Interviewer: Which surface does the binder cover on this target, the catalytic subunit of molybdopterin synthase from Helotiales?

Designer: A patch of strand and loop with exposed aromatic side chains, bordered by charged helical residues, plus a proline- and arginine-rich stretch near the C-terminus. All structures and binding effects here are computed, with nothing measured.

Interviewer: The target sequence is MVKELFEDNCYVALTHDSLDAKVMMDKVRSPKAGAIVLFAGTTRDNFGGKPVKELQYTSYEPRALQTMLSICKAVLLKHSLTSIAMIHRLGVVPIGEESILITVSSPHRQAAWRAGEEALEECKEKVEVWKKEEFGGEEGGVWRANRDGAIGERVEEAEDSKKPDMGPHGPILRPKRPGERGHGPVVRNHQLGA

The starting design, a 90-residue minibinder, is QLPKEISDLAFIDGNPKDIPEEELKFYAKLALEMAKSMGVKPDEGMIIELPSYANGNRKQPPKKVVRIRVKPGSSEEEALKAFKEAIKAQ

The predicted pose of the binder on its target:
Amino acid sequence: MVKELFEDNCYVALTHDSLDAKVMMDKVRSPKAGAIVLFAGTTRDNFGGKPVKELQYTSYEPRALQTMLSICKAVLLKHSLTSIAMIHRLGVVPIGEESILITVSSPHRQAAWRAGEEALEECKEKVEVWKKEEFGGEEGGVWRANRDGAIGERVEEAEDSKKPDMGPHGPILRPKRPGERGHGPVVRNHQLGA
Amino acid sequence: QLPKEISDLAFIDGNPKDIPEEELKFYAKLALEMAKSMGVKPDEGMIIELPSYANGNRKQPPKKVVRIRVKPGSSEEEALKAFKEAIKAQ
Repeated sequence: MVKELFEDNCYVALTHDSLDAKVMMDKVRSPKAGAIVLFAGTTRDNFGGKPVKELQYTSYEPRALQTMLSICKAVLLKHSLTSIAMIHRLGVVPIGEESILITVSSPHRQAAWRAGEEALEECKEKVEVWKKEEFGGEEGGVWRANRDGAIGERVEEAEDSKKPDMGPHGPILRPKRPGERGHGPVVRNHQLGA
Repeated sequence: QLPKEISDLAFIDGNPKDIPEEELKFYAKLALEMAKSMGVKPDEGMIIELPSYANGNRKQPPKKVVRIRVKPGSSEEEALKAFKEAIKAQ
């Protein structure tokens, strides 16, 4: 069953079904928009040099839907978008299939591109979705928060896991939150970024 | 001293004591699965953090960070109780 919310030109959904790019583009289509941008996150056949069998996704759907909607509303307002849609697939996502689609419509293409990128990054940072890479053989996967790396990207963005040689799995570190102290980069406020 | 095993499970907008029990059950089950599959040492457990934010403002430091120790081999009920106890101590 698809669980979905639609408010103020923001469509968000969670589903165990395969995702459809045309449907998601149609969700944001408008005579007032001159551009639609689509991002599709797909399952790659490897992770950290290991062959990946599949990705699995789990979520606490009621909270995740509210978080997705909050992100979409904020991004829509910030970039003066016409419409935005975000759908995440749950359960098993085979190699090459889409786990997430984000579509954005805007009068102008630059706003659509910037908003699409920001919506994806906010989704990975904040949405209550966890993923597990299933590998062949005896090594089982580990559930991880989605924000530990980009959907479908290599583990290199998980810089916090490359610290000391701590054995096969090592300690699990997370990115710093705003205002946290310690080694590594200081979280910059909005006005310091560009 | 660096933390040994820490994972943010979810963000709390508002008071952690207001989290519905069904949501806590989900978090407890997931945390237990994470601890088991990561090979976490039984005597140290894994620290789960639930940061709490005023009015959902995640651009500011969290008001509180609830920390829960989850041990491999705990039942789902034991893990849920650990979550409830950590939240109550706030």

The first trial makes E5->Q + D8->V + E23->P + Y53->L in the binder. What happens?

Designer: Predicted binding is much weaker, and the binder has no reliable placement. In the start, loop residue E5 lies against target P171, and Y53 grazes target R177. D8 forms salt bridges with target R147 and R177, and E23, in the first helix, forms one with target R63. Losing those acids and putting proline in a helix could both hurt. The start remains the incumbent, the design to beat.

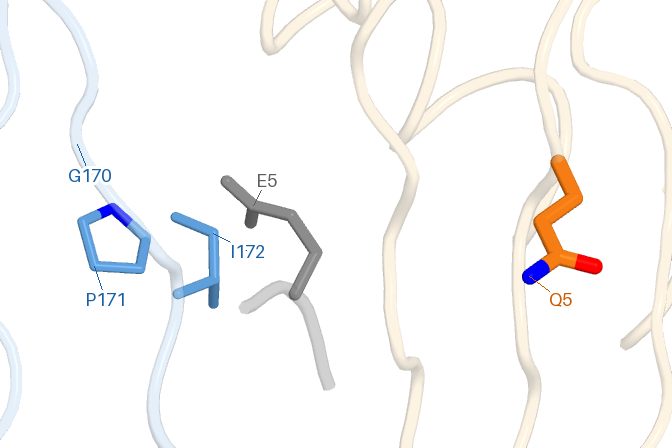
E5->Q laid onto the starting pose near target G170, P171 and I172, with the old side chain gray, the new one orange and target residues blue. Dashes in these pictures mark polar contacts in a single prediction; some don't hold up in repeat predictions, and the text doesn't count them.

Interviewer: What about F26->I + E49->R, in the first helix and first strand?

Designer: The pair comes out far behind in the prediction, with no convincing pose. F26 rests against target S59, Y60 and W130, and branched isoleucine may fit that aromatic surface poorly. E49 pairs with target R174 and R177, which an arginine would probably repel.

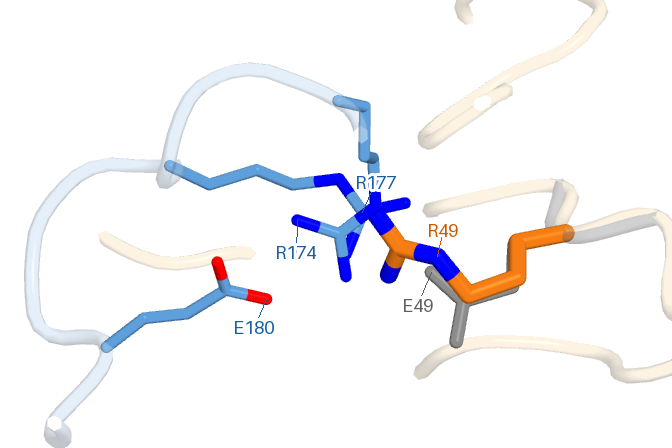
E49->R with target R174, R177 and E180.

Interviewer: And the loop mutations I12->F + Q60->K?

Designer: They are expected to enhance affinity, and this design becomes the incumbent. The contacts don't explain why. Binder position 12 has no lasting contact before or after, position 60 only brushes target P178 either way, and binder F11 loses its contact with target K126.

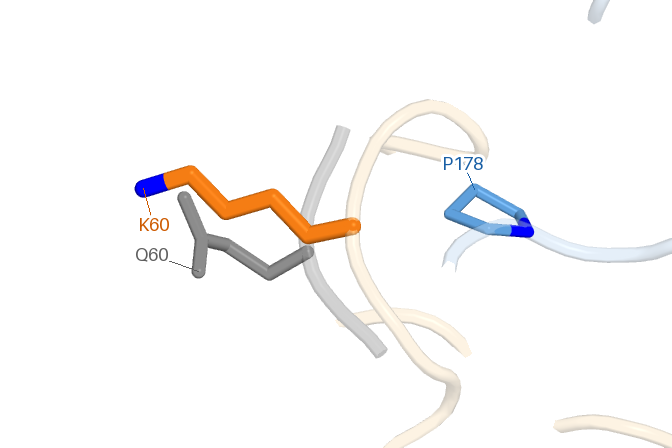
Q60->K beside target P178.

Interviewer: How does K4->M + F26->L fare?

Designer: Predicted binding is weaker. Loop position 4 stays clear of the target. In the incumbent, F26 also reaches target T58, whereas L26 keeps only S59, Y60 and W130. The pose shifts, bringing binder L30 to target T58 and binder E33 to target W143. Leucine preserves the hydrophobic character, but perhaps covers less surface than the ring.

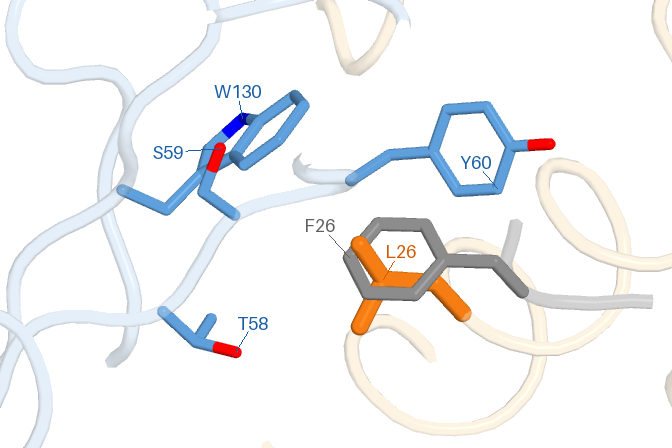
F26->L among target T58, S59, Y60 and W130.

Interviewer: Next is E22->F + K59->N, in the first helix and a loop.

Designer: That is expected to reduce affinity sharply. Position 22 only skims target Y60, even as phenylalanine. K59 just grazes target P178, while N59 hydrogen-bonds to target K126 in a different pose. A new hydrogen bond is no guarantee of progress when the whole binder moves.

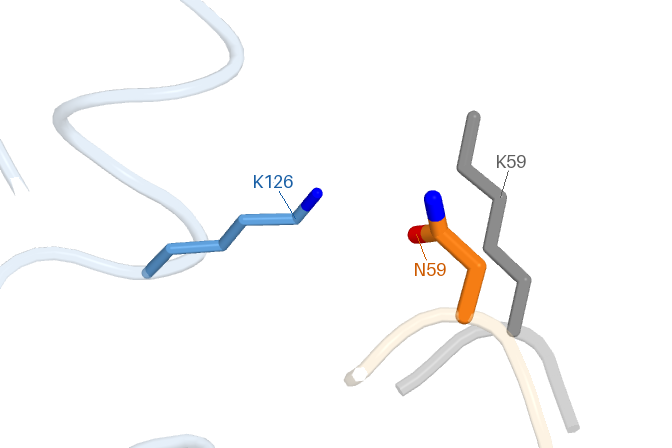
K59->N with target K126.

Interviewer: What do E23->I + E33->K do to the first helix's prospects?

Designer: The variant falls far behind in the prediction, and its position is uncertain. E23 lies against target Y60 and R63, and isoleucine cannot keep the salt bridge to that arginine. That is a plausible cause, since E33 only brushes target W143, but the mutations aren't separated.

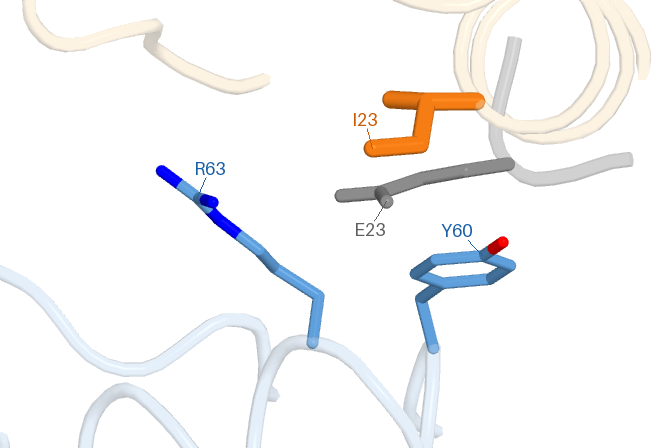
E23->I next to target Y60 and R63.

Interviewer: Then comes M38->K + G45->P + P51->K + P72->A.

Designer: Predicted binding is stronger, so all four enter the incumbent. At position 38 in the first helix, methionine only grazes target V142, while lysine settles against it, perhaps using its long hydrocarbon stem. Strand residue P51 touches target R177, a contact K51 gives up. Strand position 45 and loop position 72 stay off the interface. The binder adopts a different pose, and no single mutation can take the credit.

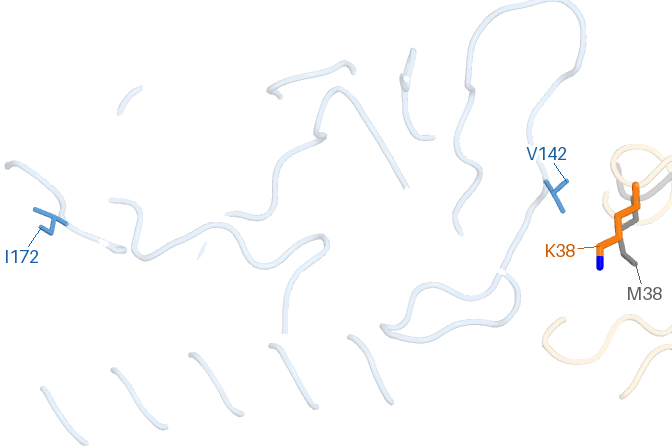
M38->K with target V142 and I172.

Interviewer: From there, what about F12->H + F26->M + Y27->F + N55->E?

Designer: A large drop in affinity is expected, and no dependable pose emerges. In the new incumbent, F12 rests on target R63, F26 and Y27 both meet target W130, and the backbone of loop residue N55 hydrogen-bonds to target K126. Even conservative-looking swaps may add up when they disturb several contacts together.

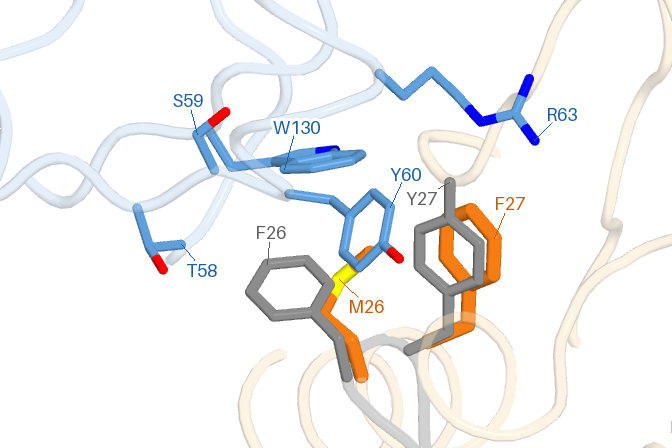
F26->M and Y27->F near target T58, S59, Y60, R63 and W130.

Interviewer: And E23->F + F26->G, about a helical turn apart?

Designer: This comes out far behind in the prediction, without a trustworthy placement. The acid facing target R63 disappears, as does the ring covering target T58, S59, Y60 and W130. Glycine also tends to loosen helices, and a ring at 23 apparently cannot make up for all that.

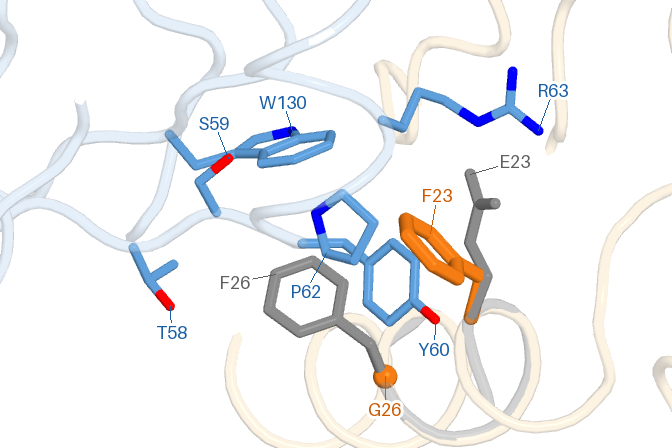
E23->F and F26->G with target T58, S59, Y60, R63 and W130.

Interviewer: What does L9->I + F26->N give?

Designer: Much weaker predicted binding. The backbone of loop residue L9 hydrogen-bonds to target W130, which I9 merely grazes. Small, polar N26 retains only target Y60. As the pose shifts, binder F11 leaves target W130, binder E33 loses a hydrogen bond to target W143, and binder F12 moves from target R63 to T67 and K126. The looser hold around the tryptophans probably matters.

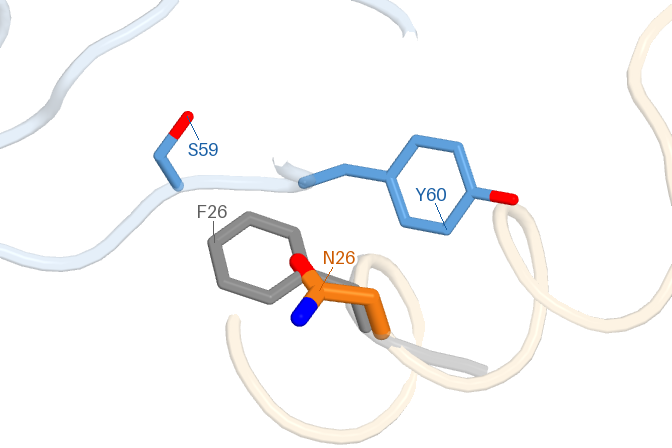
F26->N beside target S59 and Y60.

Interviewer: How about P16->L + A82->L, in a loop and the second helix?

Designer: Predicted binding is essentially unchanged, and the incumbent stays. Neither position engages the target before or after. The pose does shift: binder L9 leans on target W130, F11 moves from there to target R63, and F12 moves from R63 to target T67, with no net benefit.

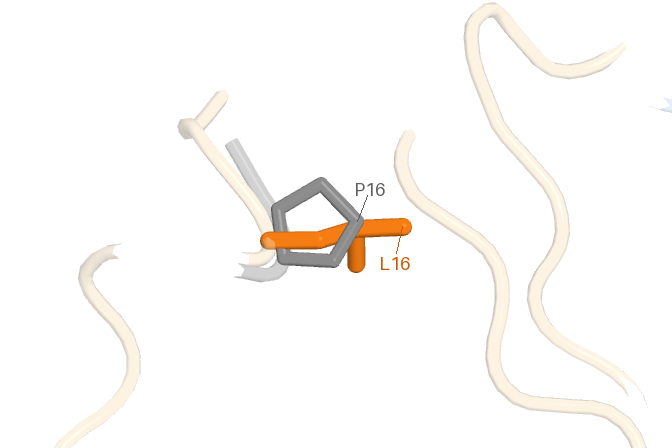
P16->L, with no target residue close enough to draw.

Interviewer: Next, F11->W + E22->A + F26->S + E33->F.

Designer: These are expected to reduce affinity greatly, and the pose becomes unreliable. In the incumbent, F11 fits against target V127, E128, W130 and A145, where tryptophan may be too bulky. E22 rests on target Y60, and E33 hydrogen-bonds to target W143, which a phenylalanine side chain cannot do. Serine also removes the ring at 26, so there are several suspects.

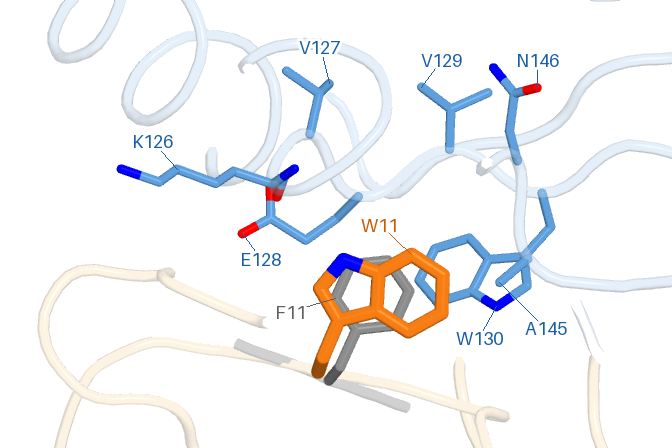
F11->W near target V127, E128, W130 and A145.

Interviewer: What happens with E23->Y + N57->D?

Designer: The prediction puts it far behind. Y23 still touches target Y60 and R63 but forms no salt bridge. Loop position 57 loses its faint contact with target E125, possibly because two acids repel. In the shifted pose, binder R58 and K59 also lose their backbone hydrogen bonds to E125.

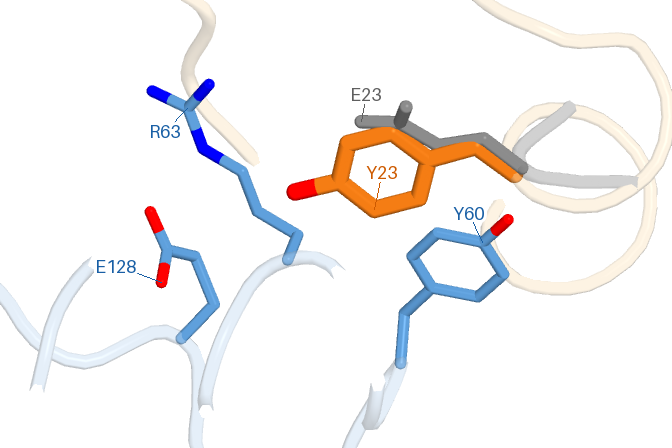
E23->Y with target Y60, R63 and E128.

Interviewer: And E23->Q + R58->F?

Designer: Predicted binding is weaker. Q23, similar in shape but neutral, keeps target Y60 and loses R63. Loop residue R58 hydrogen-bonds to the backbone of target K124 and E125, though it sits near the like charge of target R147. F58 removes that repulsion and lies against E125 and R147, but gives up the hydrogen bonds. The pose shifts too: binder F11 leaves target E128 and W130, and binder K59 loses its bond to E125, while binder F12 gains a backbone hydrogen bond to R63.

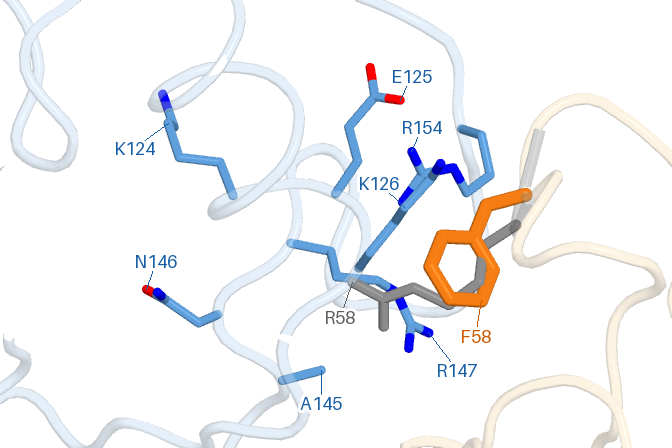
R58->F among target K124, E125, K126 and R147.

Interviewer: What about F12->H + E23->R?

Designer: It comes out behind in the prediction. H12 loses the phenylalanine's contact with target R63. R23 still lies against target Y60 and R63, but places a positive charge where the salt bridge was, which is probably unfavorable. The pose shifts, and binder F11 comes off target W130.

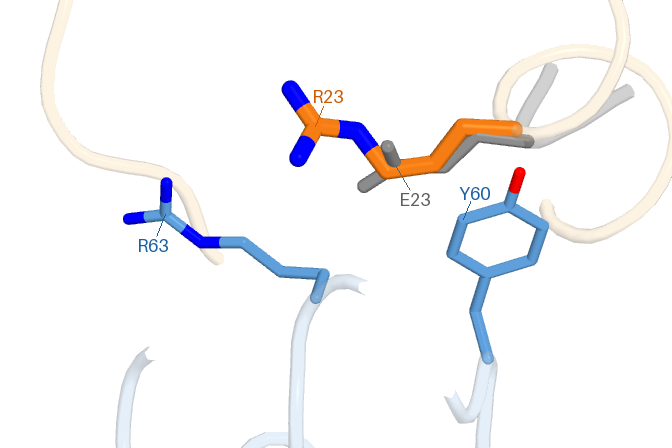
E23->R facing target Y60 and R63.

Interviewer: And A28->V + M46->V, in the first helix and first strand?

Designer: They are expected to enhance affinity, and both join the incumbent. Neither position has a lasting target contact. The pose shifts so that binder L9 rests on target W130, F11 trades W130 for target R63, and F12 trades R63 for target T67, while binder K59 loses its bond to target E125. Much the same rearrangement accompanies P16->L + A82->L without a gain, so the contacts don't explain this. Better packing within the binder is only a guess.

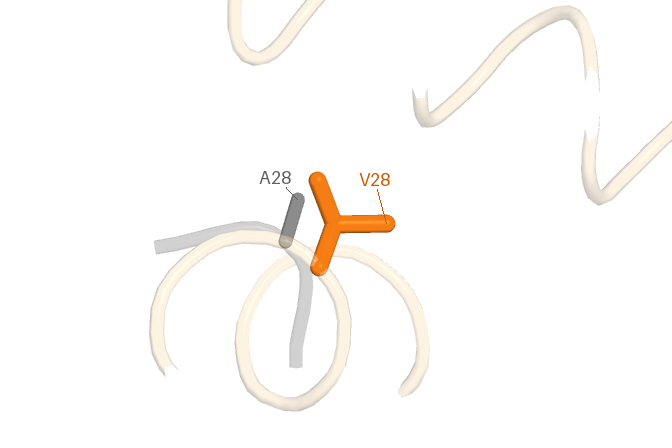
A28->V, with no target residue near enough to draw.

Interviewer: Which design is best overall?

Designer: That last one, with a confidently modelled interface and much stronger predicted binding than the start. It carries I12->F + A28->V + M38->K + G45->P + M46->V + P51->K + Q60->K + P72->A.

Its sequence is QLPKEISDLAFFDGNPKDIPEEELKFYVKLALEMAKSKGVKPDEPVIIELKSYANGNRKKPPKKVVRIRVKAGSSEEEALKAFKEAIKAQ

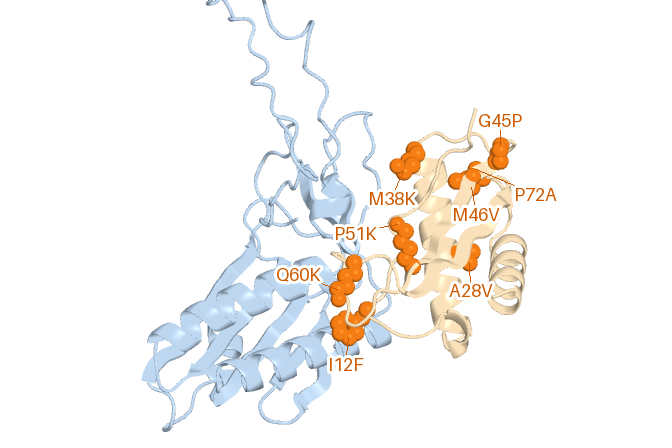
The final complex, with the target pale blue, the binder pale orange and side chains that differ from the start as orange spheres.

Interviewer: So what does this target want from a binder?

Designer: The predictions favor a hydrophobic face over target Y60, W130 and W143. Binder F26 covers target T58, S59, Y60 and W130, supported by L9, Y27, L30 and M34 around the tryptophans, while S37 and K38 meet target V142. Beside that, they favor an acid, E23, paired with target R63, and rings at binder positions 11 and 12, against target R63 and E128, and T67 and K126, respectively. Backbone hydrogen bonds from binder D8, F12, N55 and R58 reach target W130, E128, K126 and E125, in that order.

They disfavor giving up the ring at 26 or the acid at 23. Every such variant falls behind, although each carries other mutations too. An acid at 57, near target E125, and the loss of R58's hydrogen bonds also look risky. The predicted gains come from designs that keep F26 and E23 and vary the rim or positions away from the interface.